Nanobody variants against a DUF3024 domain-containing protein

Target, a DUF3024 domain-containing protein: MPDAQAASWKHLPAPKKRVKLPFDAIYTAEQYARLRQGRIPAEMEDKWFIYLDDGVLRFHRSWTGIWIYALRLDAVGDQWRAHDAWVNREADQYGCTDLETDRKLLARLVDGLLAAPRG

Starting nanobody (VHH), numbered sequentially along the chain: DVQLVESGGGLVQAGGSLGLSCAASGTISKYNVMGWYRQAPGKQREMVATSLYNGTTQYADSAKGRFTISRDNAKNTVYLQMNSLKPEDTAVYYCNYVYDRYGRNSEFYWGQGTQVTVSS

Predicted starting complex, target first:
Amino acid sequence: MPDAQAASWKHLPAPKKRVKLPFDAIYTAEQYARLRQGRIPAEMEDKWFIYLDDGVLRFHRSWTGIWIYALRLDAVGDQWRAHDAWVNREADQYGCTDLETDRKLLARLVDGLLAAPRG
Amino acid sequence: DVQLVESGGGLVQAGGSLGLSCAASGTISKYNVMGWYRQAPGKQREMVATSLYNGTTQYADSAKGRFTISRDNAKNTVYLQMNSLKPEDTAVYYCNYVYDRYGRNSEFYWGQGTQVTVSS
């Protein structure tokens, strides 16, 4: 599977309102490669378009393009730190206001990328 | 609820052009997506073109360079201009409207479809 890129799928720009989302993790180079691969929607039930650009892993709803989460990835020695996340708080785009719900969903999406078969 | 009214289908000779339109009415949400899908006999429904609320578009490879999607948000209407039509473009074309309820649950609405037939 080729790595997802900005041109791989339709998406909207960053929301006007966003808040910091607690997330801080360290990944191996192999895990980073899985995160960089991202997710390009292939079937109607694929709800997310996820791609890495300019050091930021960007989580978009596949159908509407709405940008929900961002997660920065920085090299730290031979490892990669995921941090400095934010979540969309523009009510017309995204109705959730509970940070713990968002933290859990972001973690689940990241886990899904780490578990994906290498293409 | 959203209702979709399609128009513009018909019979056209290969190499010709045809324009489709689809007007959405009812409870229209901001940040909706409108687009066109098609289904030929014996085939699965496939995306032809979609337009995000801000005008960003995505096209199927088969449509690139020949088809143009545009939208008028004031009229809640999406258009598909189809040029250089080929017999393989023959299909029922469906208008599609998508909205993410609360940003998490996609809700889909489909038109009844309009037949496009391209004769050789």

All structures, and all judgments of whether binding rose, fell or held, were computed rather than measured.

Variant 1. The binder changes were N to D at position 54 (CDR2), and Y to M at 102 and F to Y at 108 (both CDR3). N54 had touched target L12, Y102 had made a backbone hydrogen bond with target G95, and F108 had rested on target W63. In predicted binding, this variant was superior to the starting design and became the best design so far. D54 kept its contact, while Y108 stayed on W63 and hydrogen-bonded to target K47. M102 left G95 for target W48, R61 and Y94, a largely aromatic patch that plausibly suited a flexible, nonpolar chain. No single change could be credited.

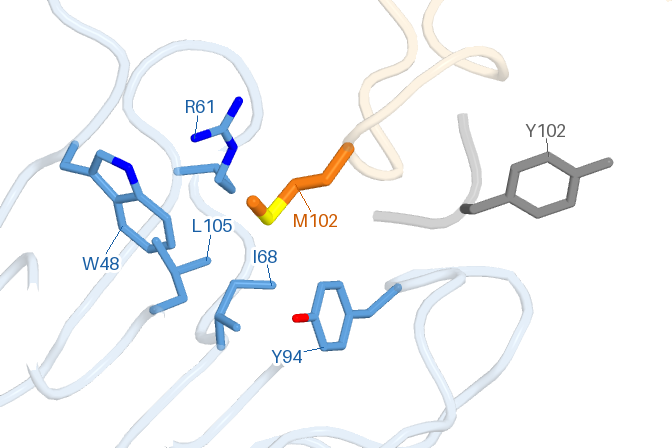
Y to M at position 102 near target W48, R61 and Y94, with the old side chain gray, the new one orange and target residues blue. Only one of the repeated predictions is pictured each time, with dashes for its possible hydrogen bonds; some don't hold up in repeat predictions, and the text doesn't count them.

Variant 2. Binder CDR3 took D to G at position 100, R to I at 101 and M to Y at 102. D100 had formed a salt bridge with target R61, R101 had lain along target A91, D92, Q93 and G95, and M102 had occupied the aromatic patch. The modelled complex weakened greatly. No reliable pose emerged, perhaps partly because glycine offered R61 no countercharge.

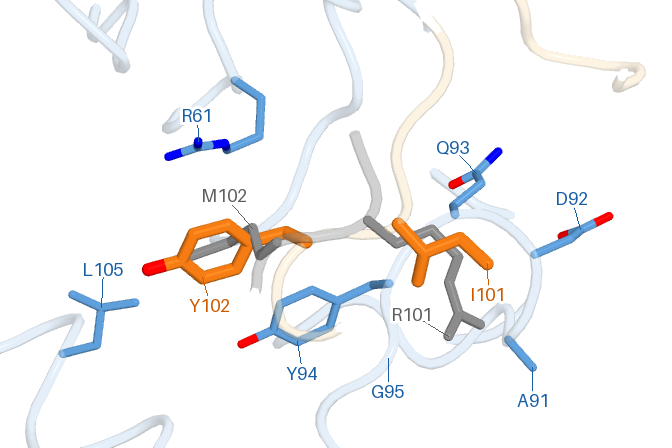
M to Y at position 102 and R to I at 101, with target R61, D92, Q93 and Y94.

Variant 3. The binder took D to E at position 100 and R to Q at 101, replacing the partners of target R61 and the target's A91–G95 loop. The swaps left a weaker predicted binder than the best design so far. E100 kept the salt bridge and hydrogen-bonded to target T64, but Q101 made no lasting contact, and binder Y31 and Y99 lost hydrogen bonds to that loop. A looser hold there probably outweighed the gains.

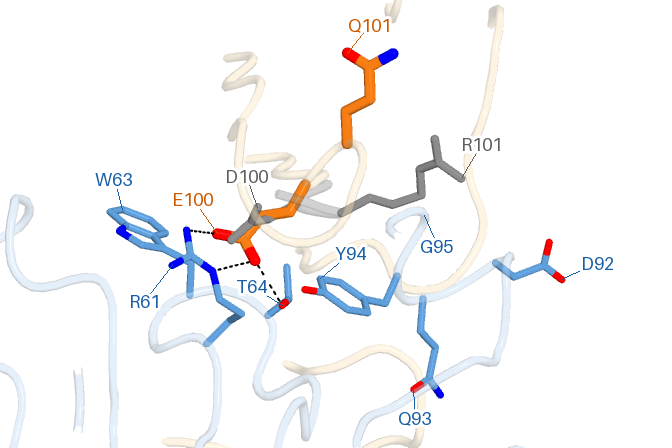
D to E at position 100 and R to Q at 101, with target R61, T64 and Q93.

Variant 4. The binder changes were Q to K at position 58, M to Y at 102 and Y to F at 108. Q58, in CDR2, had touched target W9 and hydrogen-bonded to the K10 backbone; M102 and Y108 had met target W48 and K47, respectively. There was reason to expect much weaker binding. The binder could not be placed with confidence. Lysine may have been repelled by target K10, and phenylalanine lacked the hydroxyl for K47.

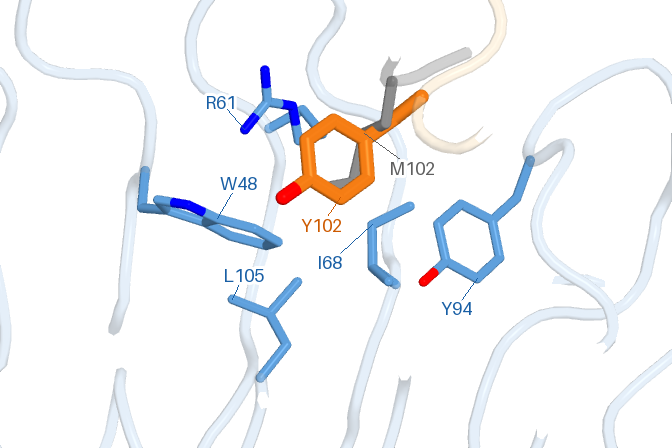
M to Y at position 102, with target W48, R61, I68 and Y94.

Variant 5. Q to N at position 58 and D to S at 100 altered the binder's links to target K10 and R61. Bearing these changes, it was predicted to bind far less strongly. Its pose was uncertain. Asparagine may have been too short to reach the K10 backbone, and serine could not form a salt bridge.

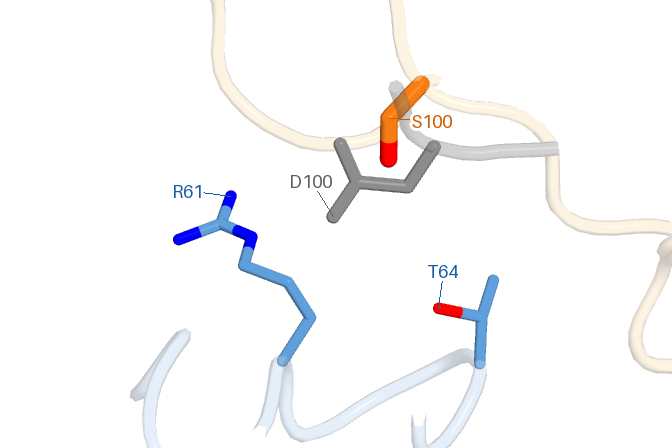
D to S at position 100, with target R61 and T64.

Variant 6. The binder took V to R at position 33, Q to L at 58 and R to Q at 101. V33, in CDR1, had sat against target W63 and T64, Q58 against target W9 and K10, and R101 against target D92 and Q93. The computed binding outlook was strongly negative. No dependable pose was found. Arginine may have crowded W63, while leucine had no side-chain group for hydrogen bonding.

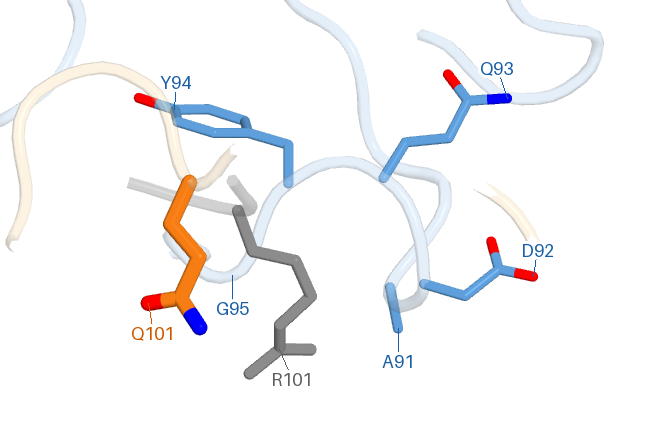
R to Q at position 101, with the target's A91–G95 loop.

Variant 7. The binder changes were D to T at position 54, which had touched target L12, and D to S at 100, which had paired with target R61. In predicted binding, the variant was far inferior to the best design so far. Its placement was unresolved. Sharing S100 with variant 5, it again suggested that R61 needed an acidic partner.

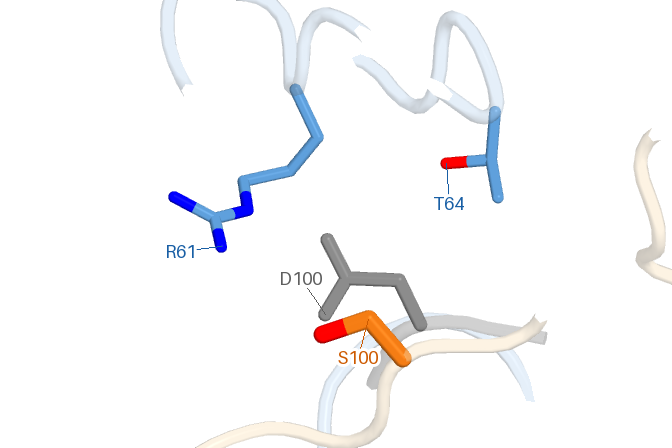
D to S at position 100, beside target R61 and T64.

Variant 8. The binder took Y to I at position 31, Q to G at 58 and V to F at 98. Y31 had lain on target D92 and hydrogen-bonded to Q93, Q58 had held target K10, and V98 had touched target W63. The predicted complex weakened sharply. No trustworthy pose remained. Lost contact surface at 31 and 58, or extra bulk at 98, could have been responsible.

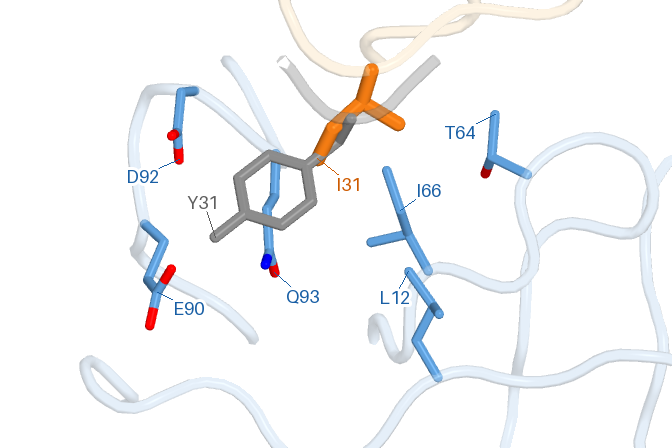
Y to I at position 31, with target I66, D92 and Q93.

Variant 9. The binder changes were L to Q at position 52, N to W at 96 and R to T at 101. L52, in CDR2, had nestled among target K10, H11, L12 and T64; N96 had only grazed target W63; R101 had bonded to the target backbone at A91 and G95. The swaps left a much weaker predicted binder, with no settled pose. Burying a polar amide in place of leucine was one plausible cost.

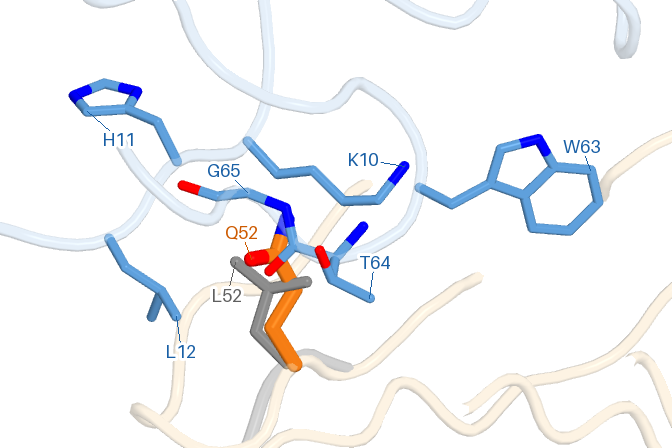
L to Q at position 52, with target K10, H11, L12 and T64.

Variant 10. The binder took L to E at position 52, D to E at 100 and R to W at 101. The old residues had met target L12, R61 and D92, respectively. Binding was expected to be far weaker. The pose was unreliable. Since E100 had still allowed a defined pose in variant 3, suspicion fell more on the charge at 52 or the bulky ring at 101.

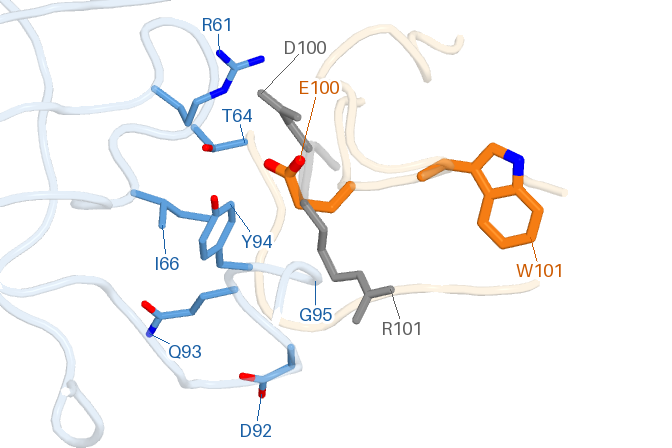
R to W at position 101 and D to E at 100, with target R61, D92 and Q93.

Variant 11. Binder CDR3 took N to Y at position 96, which had brushed target W63, and M to W at 102, which had contacted target W48, R61 and Y94. With these changes, the binder was predicted to bind much less strongly. Y96 rested on W63, and W102 kept those partners and added L105 in a target helix, while binder R101 lost its packing against target D92. The large rings may have shifted CDR3, but the contacts did not explain so large a drop.

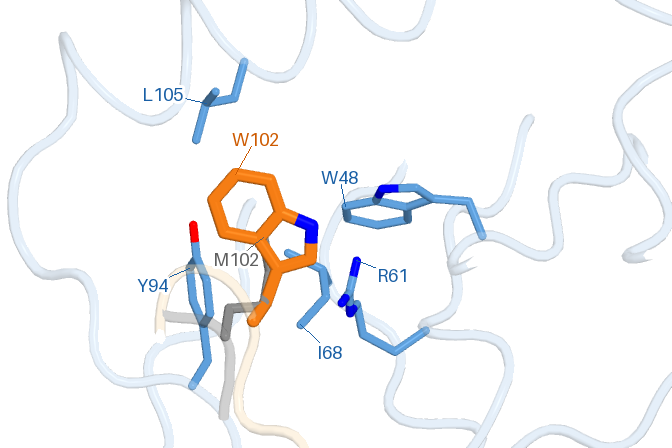
M to W at position 102, with target W48, R61, Y94 and L105.

Variant 12. The binder changes were K to S at position 30, L to E at 52 and Q to L at 58. K30 had only skimmed target D92, whereas L52 and Q58 had together held the target's W9–L12 stretch. The predicted outlook for binding was very poor. No convincing pose emerged, possibly because a nonpolar contact had become charged and a hydrogen-bonding one nonpolar.

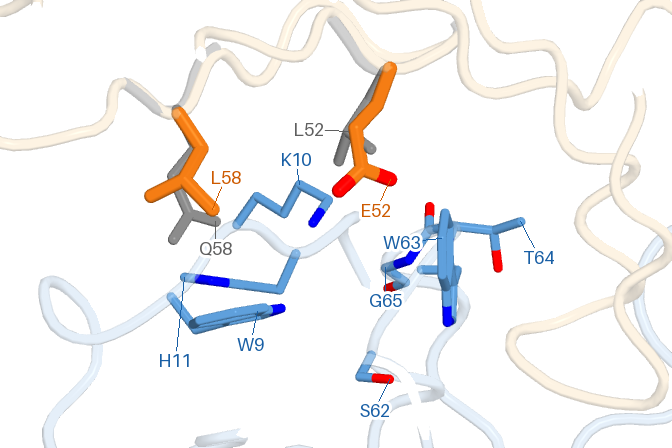
L to E at position 52 and Q to L at 58, with target W9, K10 and H11.

Variant 13. The binder took T to S at position 50, which had touched target K10, and Y to K at 99, which had hydrogen-bonded to the target's D92 backbone. In modelled binding, the variant fell far below the best design so far. Its pose was undetermined. Serine offered less surface, and lysine, though opposite in charge to D92, may have lacked tyrosine's geometry for the backbone bond.

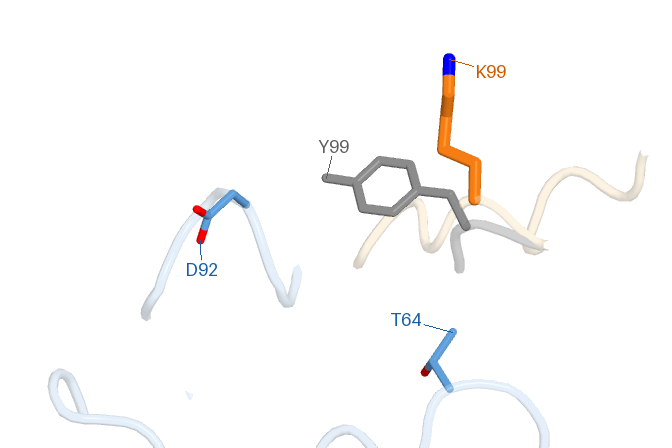
Y to K at position 99, with target T64 and D92.

Variant 14. The binder changes were Y to H at position 31, T to G at 56 and Y to D at 99. Both tyrosines had engaged target D92, Y31 also bonding to Q93, and T56 had touched target K10. The computed complex weakened markedly. H31 hydrogen-bonded to the D92 backbone, but G56 and D99 made no stable contact, and binder L52 and D54 lost target H11 and L12, respectively. The hold on both target loops appeared to have loosened.

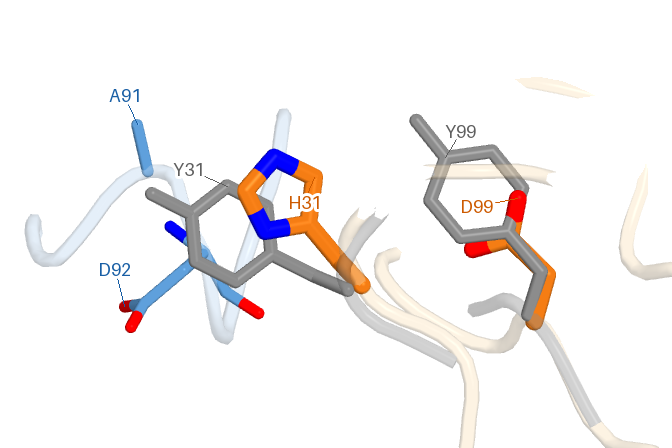
Y to H at position 31 and Y to D at 99, with target A91 and D92.

Variant 15. Y to R at position 31 and Y to G at 99 replaced the same binder tyrosines facing target D92. The swaps gave a far weaker predicted binder, without a credible pose. As in variant 13, a positive charge near D92 apparently did not make up for the lost aromatic side chains.

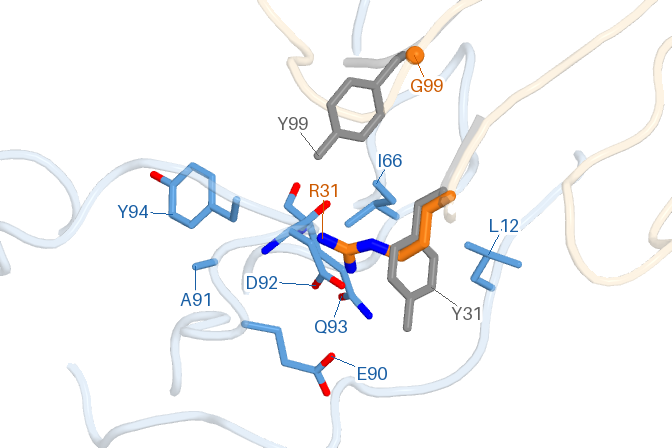
Y to R at position 31 and Y to G at 99, with target E90, D92 and Q93.

Variant 16. The binder took Y to F at position 31, T to V at 50 and L to E at 52. Y31 had contacted target D92 and Q93, T50 target K10, and L52 target K10–L12 and T64. Much weaker binding was expected. The model gave no firm placement. Glutamate at 52, shared with variants 10 and 12, was the likeliest cause, since burying a charge is costly.

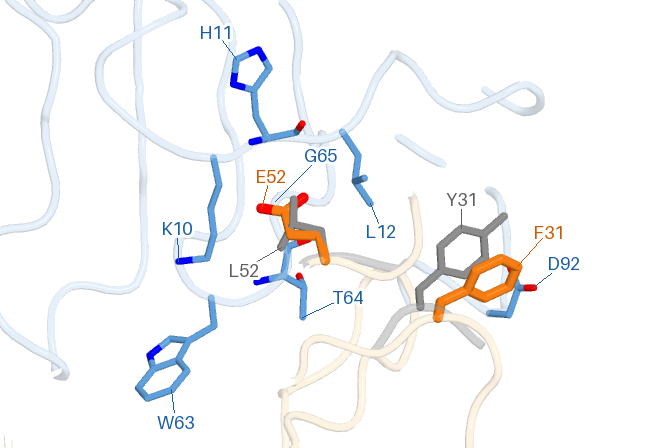
L to E at position 52 and Y to F at 31, with target K10, L12, T64 and D92.

Variant 17. The binder changes were Y to F at position 31, V to S at 33 and S to I at 106. Y31 had hydrogen-bonded to target Q93, V33 had leaned on target W63 and T64, and S106, in CDR3, had lacked a steady partner. Bearing these changes, the binder was predicted to bind more strongly and became the best design so far. F31 still lay on target D92 and Q93, without the hydrogen bond. S33 bonded to the W63 backbone, and I106 packed against target K47, presumably along its hydrocarbon stem. Either new interaction could have helped.

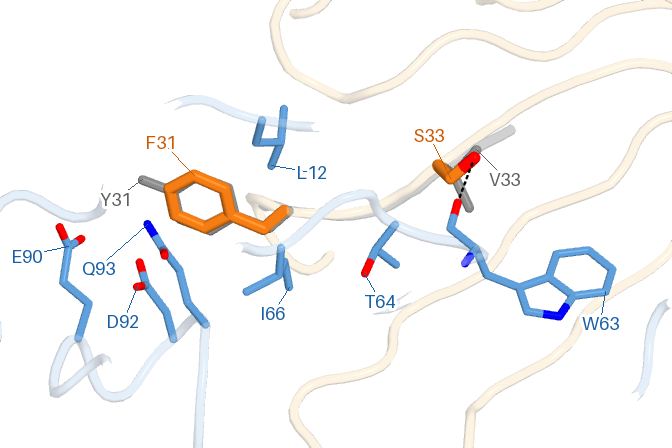
Y to F at position 31 and V to S at 33, with target W63, T64, D92 and Q93.

Variant 18. The binder took F to Y at position 31, Y to P at 53 and M to Y at 102. F31 had covered target D92 and Q93, Y53 had made no consistent contact, and M102 had touched target W48, R61, I68 and Y94. The predicted binding outlook was negative relative to variant 17. Y31 added target L12 and I66, while P53 stayed unengaged. Y102 gained target L105 but lost R61 and I68, and binder Y99 lost its bond to target D92. The rigid ring may have fitted less well than methionine, or proline may have distorted CDR2.

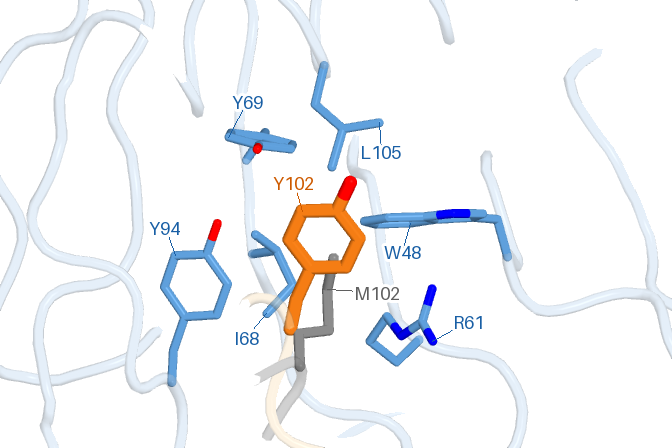
M to Y at position 102, with target W48, R61, I68, Y94 and L105.

Variant 19. Binder CDR2 took T to V at position 50, which had touched target K10, and T to A at 57, which had had no regular partner. In predicted binding, this variant surpassed the best design so far, and both changes were kept. V50 stayed on K10 and A57 remained unengaged, while binder S33 lost contact with target T64 and binder R101 lost its bond to target A91. Valine may have suited lysine's nonpolar stem, but the contacts did not account for the gain.

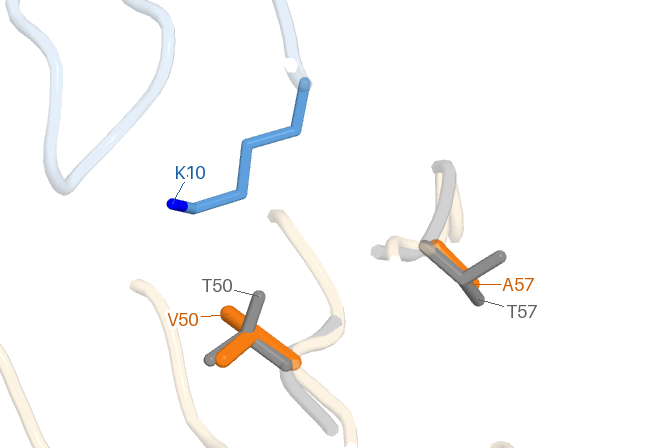
T to V at position 50 and T to A at 57, with target K10.

Variant 19 was the best overall, combining the changes from variants 1, 17 and 19. It had a confidently modelled interface and far better predicted binding than the starting design.

Final nanobody: DVQLVESGGGLVQAGGSLGLSCAASGTISKFNSMGWYRQAPGKQREMVAVSLYDGTAQYADSAKGRFTISRDNAKNTVYLQMNSLKPEDTAVYYCNYVYDRMGRNIEYYWGQGTQVTVSS

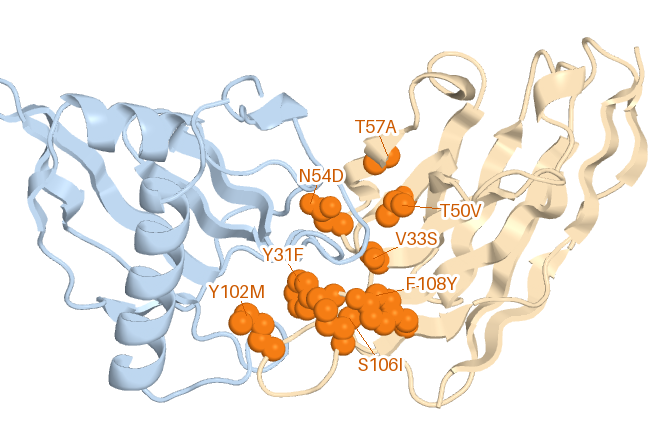
The whole final complex, with the target pale blue, the binder pale orange and side chains that differ from the start as orange spheres.

Because changes always came in groups, the preferences at individual positions remained inferences. In CDR3, the predictions favored an acid at binder position 100 for target R61, with R101 and Y99 holding the target's D92–G95 loop. They favored flexible methionine at 102 against target W48, R61, I68 and Y94, and nonpolar I106 against target K47. Target W63 was best served by packing from binder Y37, V98 and Y108, with small, polar S33 bonding to its backbone. An aromatic ring at binder position 31 suited target D92 and Q93. Along the target's W9–L12 stretch, the predictions favored nonpolar binder V50 and L52, with Q58 reaching the K10 backbone.

The predictions argued against a polar or charged residue at binder position 52, a neutral one at 100, large rings at 96 or 102, and replacing Q58, Y99 or R101. F31 and V50 each appeared in both an unfavorable and a favorable variant, so neither could be judged apart from its accompanying changes.